# Designing a nanobody against O-acetyl-ADP-ribose deacetylase

The target is O-acetyl-ADP-ribose deacetylase, or possibly one domain of it. The binder is a nanobody, which meets it at a site made of loops, helices and a strand.

Target sequence: MEASINKSRLVLVQGDLTEEETDAIVNAANSRLAGGAGVDGAIHRAGGPSIMAECRKIGYCPTGQAVITTGGNLKAKYVIHTVGPVYRGGTHGEAGLLGSCFTESLKLAASRGLKSVAFPAISTGVYGYPLGEAAEVSLKAIIGYLKEHTDIETVRFVLFDRRSLDAFTEALRKLI

Starting nanobody: EVQLVESGGGLVQAGGSLRLSCVASGITIENRALAWYRQPPGNERDWVATIDGNEINYADSVKGRFTVSRDNAKNTLYLQMNSLEPEDTATYYCWDWSNRIWGQGTLVTVSS

Backbone model:
Amino acid sequence: MEASINKSRLVLVQGDLTEEETDAIVNAANSRLAGGAGVDGAIHRAGGPSIMAECRKIGYCPTGQAVITTGGNLKAKYVIHTVGPVYRGGTHGEAGLLGSCFTESLKLAASRGLKSVAFPAISTGVYGYPLGEAAEVSLKAIIGYLKEHTDIETVRFVLFDRRSLDAFTEALRKLI
Amino acid sequence: EVQLVESGGGLVQAGGSLRLSCVASGITIENRALAWYRQPPGNERDWVATIDGNEINYADSVKGRFTVSRDNAKNTLYLQMNSLEPEDTATYYCWDWSNRIWGQGTLVTVSS
Repeated sequence: MEASINKSRLVLVQGDLTEEETDAIVNAANSRLAGGAGVDGAIHRAGGPSIMAECRKIGYCPTGQAVITTGGNLKAKYVIHTVGPVYRGGTHGEAGLLGSCFTESLKLAASRGLKSVAFPAISTGVYGYPLGEAAEVSLKAIIGYLKEHTDIETVRFVLFDRRSLDAFTEALRKLI
Repeated sequence: EVQLVESGGGLVQAGGSLRLSCVASGITIENRALAWYRQPPGNERDWVATIDGNEINYADSVKGRFTVSRDNAKNTLYLQMNSLEPEDTATYYCWDWSNRIWGQGTLVTVSS
């Protein structure tokens, strides 16, 4: 599914984030930038050790914030690492923190002159954010950014499986 | 306007101690995510430590030697540096995550 927001393209696709050729891809990281399972593990495996070497120099990223490293051996030039909230029922500011992951990542990409960014779903795995709610929060944040800025030309959501793609597609249809 | 001003740097012999201060204005530091970074001469900035609410994390190279604390009444973040080594020579910077603001830095030189 594809939508035009202001002067930018927003694309939803099922695929492998580590194969994306956007200027940056976004990692669903932990605060210690220590690597992990899921997309985090896949990014470090595909990108090689230079990504972790830069992560160690950065040292930490708070929930809702973002940092940038080399893309290493990835097709993307950069990896933006962002830390989504652990879901605790939605009463601990989780929606604001999740939205911040997307806006902070886009700001960081824009500050480097990047034009295209690919995102995974964030917080929907072991962090427990309900998929439909996460899709809505995530897409609202990106659409809000793109309505106010034209620096990023293309945003891709690269979703791991069909269930995630369907949830994000349904959420996007309601927001446009 | 948000500002961070580091102080307490200077020349110290190896094995010595030094305490750095980062005084904040325009924000309240309580419960805020703040960090210390350092930039050795001719090198990139390296992470030293972060305080995020009550959670404190240190780089492996400084664990056991450096301690971060904050004094909410003085709106000041501290870095206590013990057992200093020549490799600790750097300009030390305070960083505020919320506003993405650096301080001006304070130079620490550790001589043999």

Residues are numbered sequentially along each chain, not by an antibody scheme. The target's site includes R32, G59, Y60 and P62 in loops, R56, K57, I58 and E104 in helices, and Q65 in a strand. Every structure and every verdict on binding here comes from prediction, not measurement.

At the start, the nanobody's framework residues Y37 and W47 hydrogen-bond to the target backbone at I58 and K57, respectively. Among its three binding loops, CDR1 rests A33 on target P62, CDR2 sets T50 and D52 against target Y60, and CDR3 places W97 and R100 around target Q65. Each candidate is compared with its parent, the best design so far.

## 1. R100M

Problem: What happens when methionine replaces the arginine at position 100 in CDR3?

Solution: Predicted binding is greatly reduced, and the parent stays. The arginine forms a salt bridge with target E104 and hydrogen-bonds to target Q65 and the A66 backbone. Methionine is long but uncharged, and its side chain donates no hydrogen bonds, which may explain why the candidate cannot be placed reliably on the target.

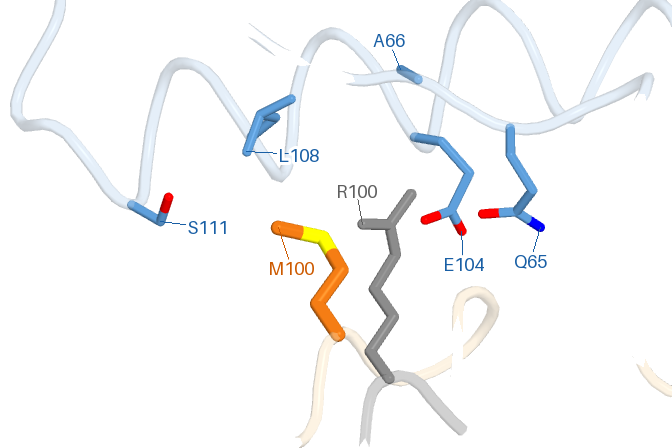
R100M, with the old side chain in gray, the new one in orange, and target residues including Q65, A66 and E104 in blue. Each close-up shows one of several predicted models, with close polar atoms joined by dashes; the description keeps to bonds found in a majority of the models.

## 2. D52F

Problem: How does the nanobody fare with phenylalanine in place of aspartate 52 in CDR2?

Solution: The calculation disfavors it, so aspartate remains. Aspartate lies against target Y60 and hydrogen-bonds to it, whereas phenylalanine contacts target P62 and L97. Binder N57 picks up a bond to that tyrosine, but the bonds from binder W47 to target K57 and from binder R100 to target Q65 disappear. The new nonpolar contact apparently does not repay these losses.

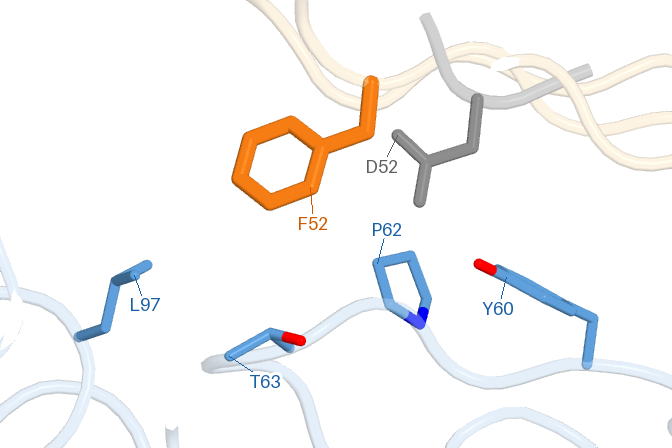
D52F beside target Y60, P62, T63 and L97.

## 3. D52M

Problem: What does a flexible methionine do at the same CDR2 position?

Solution: Predicted binding is reduced, and the substitution is dropped. Methionine gives up the bond to target Y60 and only grazes target P62 and T63. Binder W47 and R100 again lose their bonds to target K57 and Q65, suggesting that position 52 helps seat the wider interface.

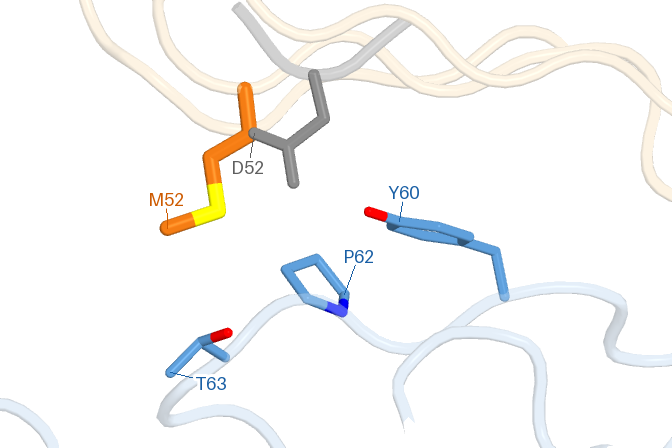
D52M beside target Y60, P62 and T63.

## 4. W97F

Problem: What follows from shrinking tryptophan 97 in CDR3 to phenylalanine?

Solution: Predicted binding is improved, and this candidate becomes the parent. Tryptophan spreads over target C61, P62, Q65 and V67. Phenylalanine instead lies against target Y60 and P62, with a backbone hydrogen bond to Q65. Binder R100 loses its bonds to target Q65 and A66 but keeps its salt bridge. The smaller ring probably fits the tyrosine and proline surface better.

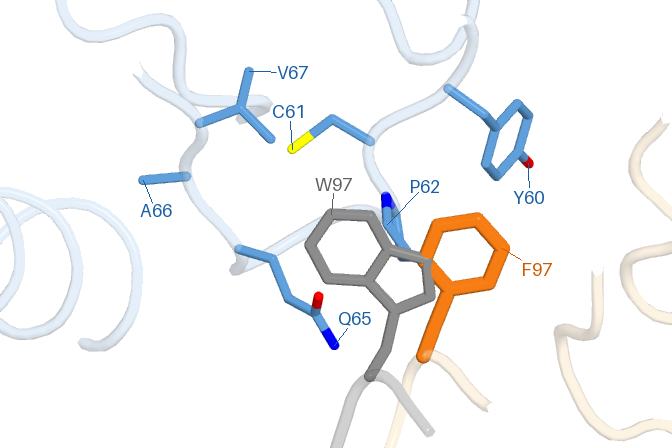
W97F among target Y60, C61, P62, Q65 and V67.

## 5. F97I

Problem: How does isoleucine compare with phenylalanine at this CDR3 position?

Solution: It is strongly disfavored by the calculation, so F97 stays. The parent's ring covers target Y60 and P62, while the candidate has no dependable bound structure. Both side chains are hydrophobic, so the difference plausibly lies in shape: a branched chain offers no flat aromatic face.

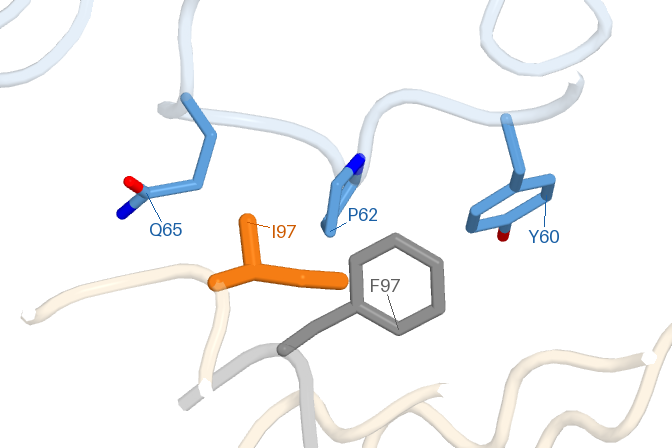
F97I near target Y60, P62 and Q65.

## 6. E55L and F97R

Problem: What comes of pairing leucine at 55 in CDR2 with arginine at 97 in CDR3?

Solution: Predicted binding falls sharply, and neither is kept. In the parent, E55 only brushes target R32 and Y60, while F97 sits against target Y60 and P62. No convincing complex emerges for the candidate. Trading the ring for a charge is a likely cause, but the two effects cannot be separated.

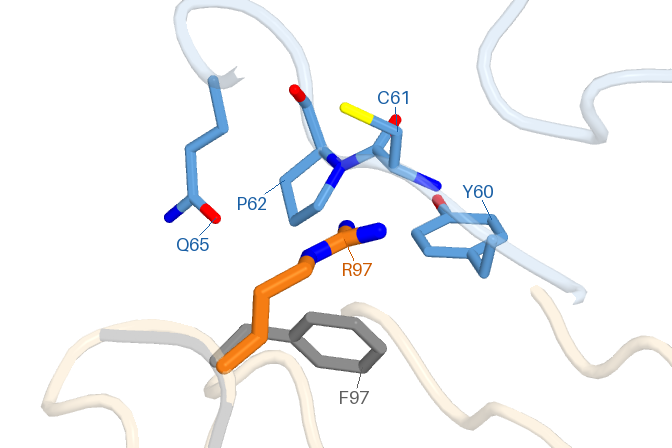
F97R, laid onto the parent's pose, with target Y60, C61, P62 and Q65.

## 7. F97Y and R100L

Problem: How does CDR3 perform with tyrosine at 97 and leucine at 100?

Solution: The calculation strongly disfavors the pair, and the parent stands. Tyrosine contacts target P62 and Q65 rather than Y60, and leucine rests on target L108 in place of the salt bridge to E104. Binder D52 shifts from target Y60 to P62, while binder N57 moves its hydrogen bond from target R32 to Y60. Either substitution could drive this rearrangement.

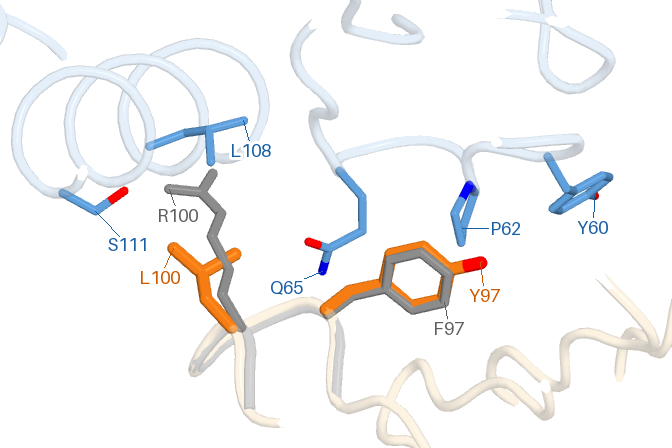
F97Y and R100L, with the parent laid onto the new pose, near target Y60, P62, Q65 and L108.

## 8. T50R

Problem: What is the effect of exchanging threonine 50 in CDR2 for arginine?

Solution: Predicted binding is much reduced, so threonine is retained. It sits against target Y60, and with arginine the binding arrangement becomes uncertain. A long, charged side chain may find too little room here, or be repelled by target R32.

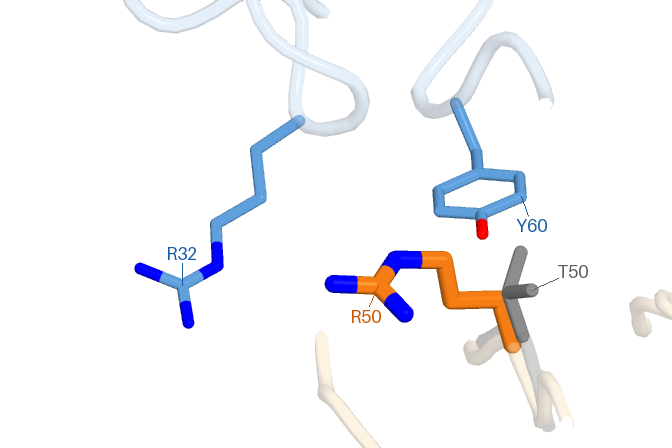
T50R with target R32 and Y60.

## 9. F97I and R100K

Problem: What happens when CDR3 carries isoleucine at 97 together with lysine at 100?

Solution: This candidate is heavily disfavored by the calculation and is set aside. The parent's residues engage target Y60, P62, Q65 and E104, but their replacements yield no trustworthy complex. F97I alone already has this effect, so the result says little about whether lysine's positive charge can stand in for arginine's.

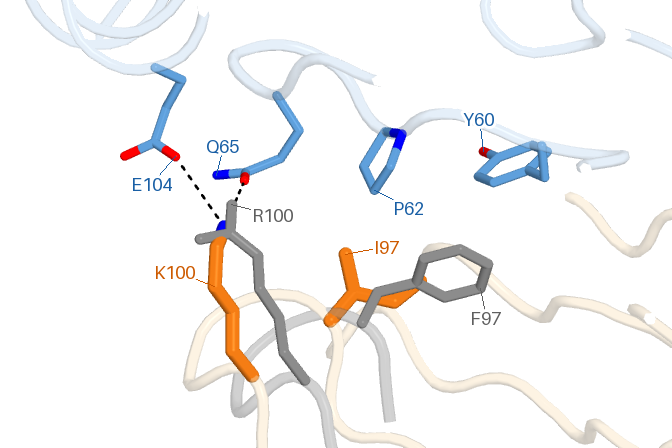
F97I and R100K with target Y60, P62, Q65 and E104.

## 10. A33V and D52I

Problem: How do two branched side chains fare, valine at 33 in CDR1 and isoleucine at 52 in CDR2?

Solution: Predicted binding drops steeply, and both are discarded. The parent's A33 lightly touches target P62 and its D52 bonds to target Y60; the candidate cannot be positioned with confidence. Losing aspartate fits the earlier results at 52, though valine may contribute.

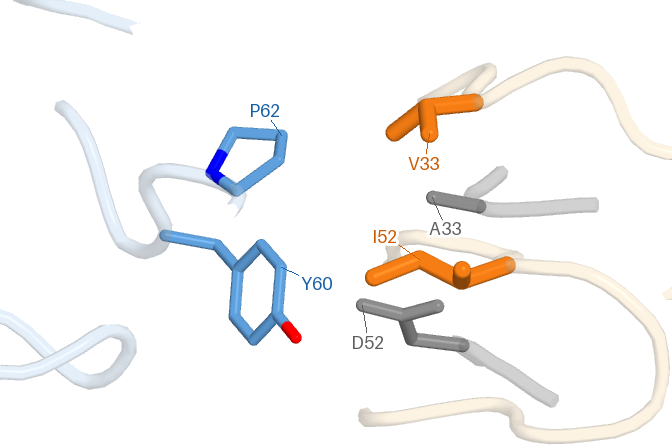
A33V and D52I beside target Y60 and P62.

## 11. I56L and S98N

Problem: What results from leucine at 56 in CDR2 combined with asparagine at 98 in CDR3?

Solution: The pair is favored by the calculation, and both pass into the new parent. Position 56 has no consistent target contact before or after, and position 98 only skims target Q65 in either form. Binder N57 also loses a hydrogen bond to target R32. The contacts do not explain the gain, and neither substitution can be credited alone.

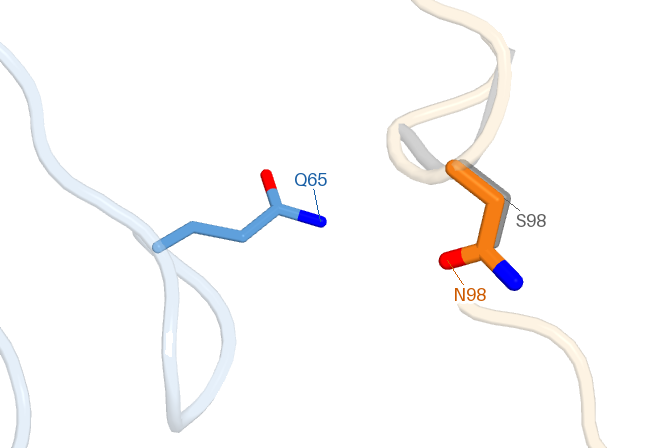
S98N beside target Q65.

## 12. D52N

Problem: What happens when aspartate 52 in CDR2 becomes its neutral counterpart, asparagine?

Solution: Predicted binding is greatly reduced, so D52 stays. Asparagine loses the hold on target Y60 and scarcely reaches target P62. Binder W47 loses its backbone bond to target K57, although new contacts form, including binder A33 with target P62. Because the two side chains are similar in size, the carboxylate itself seems important, probably as an acceptor for the tyrosine hydroxyl.

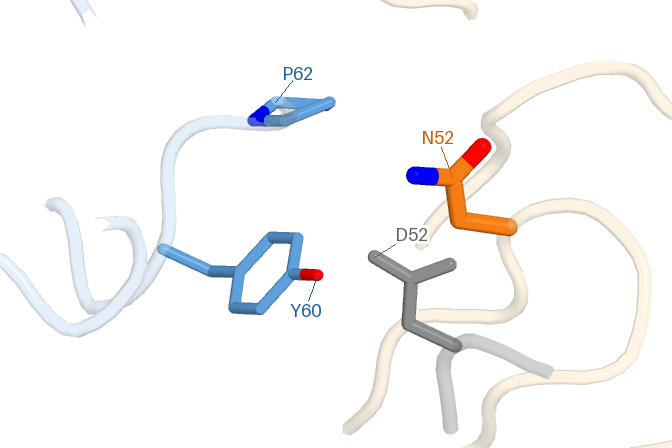
D52N near target Y60 and P62.

## 13. N57H

Problem: How does histidine compare with asparagine at the nanobody's position 57 in CDR2?

Solution: The calculation favors histidine, which is carried forward. Asparagine lies against target R32 alone, whereas histidine contacts both R32 and Y60. Binder W47 also gains contact with those two target residues. The compact ring may fill the space beside the arginine and tyrosine more snugly.

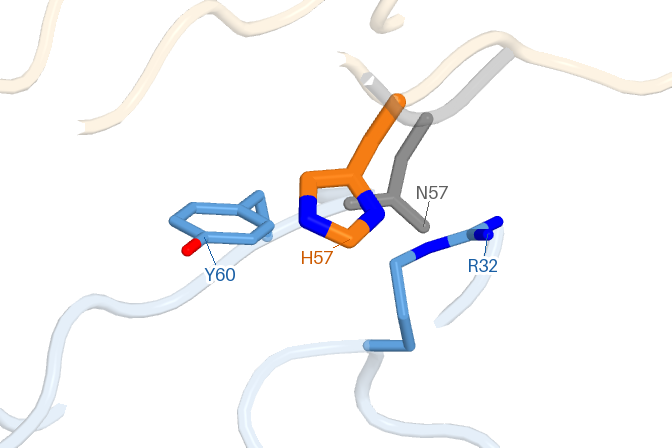
N57H with target R32 and Y60.

## 14. H57N and F97W

Problem: What if positions 57 and 97 return to asparagine and tryptophan while L56 and N98 remain?

Solution: Predicted binding is sharply reduced, and the parent keeps H57 and F97. Asparagine contacts target Y60 and bonds to R32. Tryptophan covers target Y60, C61, P62, Q65 and V67 but lacks the backbone bond to Q65, while binder R100 regains its bonds to target Q65 and A66. The result agrees with candidates 4 and 13, and shows that more contacts need not mean better predicted binding.

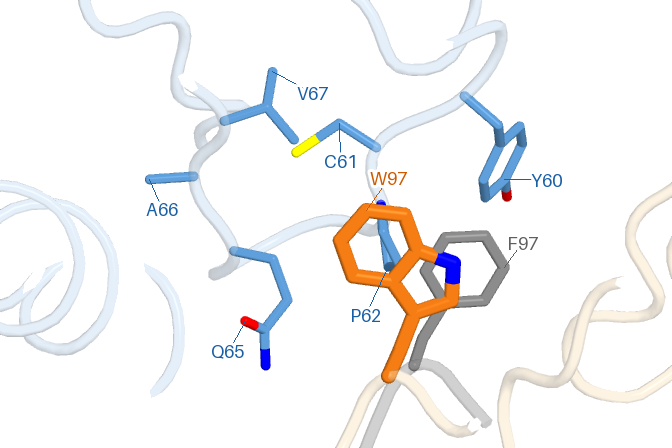
F97W among target Y60, C61, P62, Q65 and V67.

## 15. A33L and H57W

Problem: What comes of enlarging two side chains, to leucine at 33 in CDR1 and tryptophan at 57 in CDR2?

Solution: The combination is strongly disfavored by the calculation and is not kept. Leucine presses on target Y60 and P62, where alanine only grazes P62, and tryptophan keeps histidine's partners, target R32 and Y60. However, binder W47 and D52 no longer lie against that tyrosine. Crowding by either substitution is a plausible cause.

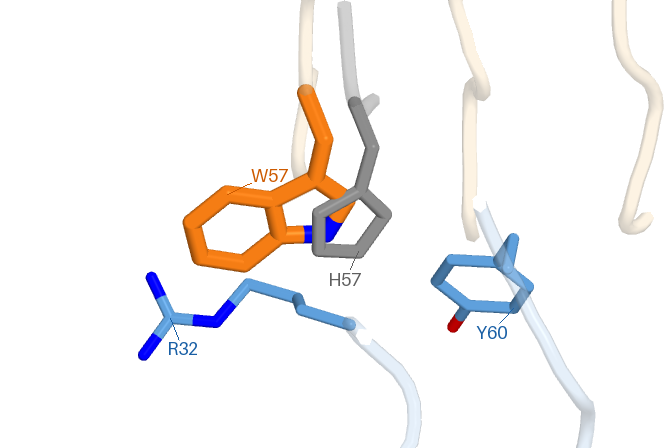
H57W beside target R32 and Y60.

## 16. T50I

Problem: How does the nanobody respond to isoleucine in place of threonine 50 in CDR2?

Solution: Predicted binding is far lower, so T50 remains. Both residues contact target Y60, but binder W47 now loses that tyrosine and its bond to target K57. Binder F97 loses its bond to target Q65, although binder R100 gains one to target A66. Together with T50R, this suggests little room for a larger side chain.

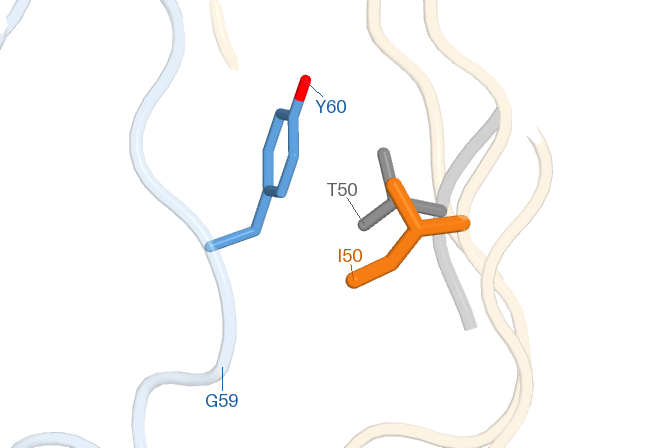
T50I near target G59 and Y60.

## The resulting design

The best design is candidate 13, which carries I56L, N57H, W97F and S98N. Its predicted binding is greatly improved over the start, and its interface is modelled with confidence.

Final nanobody: EVQLVESGGGLVQAGGSLRLSCVASGITIENRALAWYRQPPGNERDWVATIDGNELHYADSVKGRFTVSRDNAKNTLYLQMNSLEPEDTATYYCWDFNNRIWGQGTLVTVSS

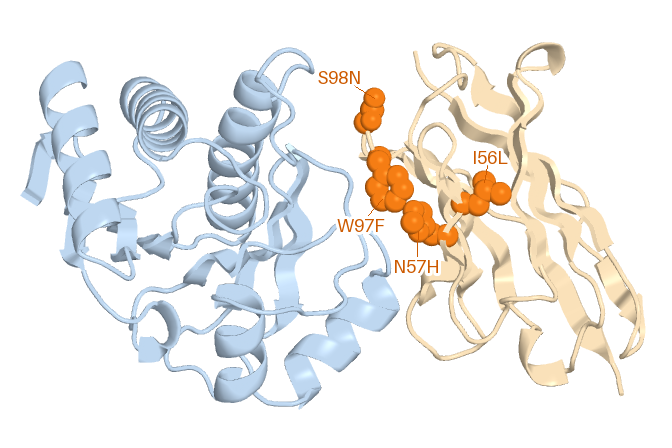
The final complex, with the target in pale blue, the nanobody in pale orange and the side chains that differ from the start as orange spheres.

## What this target wants from a binder

The predictions favor a binder that surrounds target Y60 with closely fitting side chains: a small threonine at 50, a hydrogen-bonding aspartate at 52, a histidine at 57 that also meets target R32, and a phenylalanine at 97 that also covers target P62. They favor arginine at 100, paired with target E104. Binder L56 and N98 are favored together, for no evident structural reason.

The framework also carries part of the modelled interface, though no substitution probes it. Binder Y37 bonds to the backbone of target I58, and binder E44 forms a salt bridge with target K57. Binder W47 bonds to that lysine backbone to backbone while lying across target R32, I58, G59 and Y60.

The predictions argue against uncharged replacements at binder position 52, larger side chains at 50, isoleucine or tryptophan at 97, and removing the charge at 100. Added bulk or hydrophobic contact is not expected to help when it dislodges the residues already gathered around target Y60.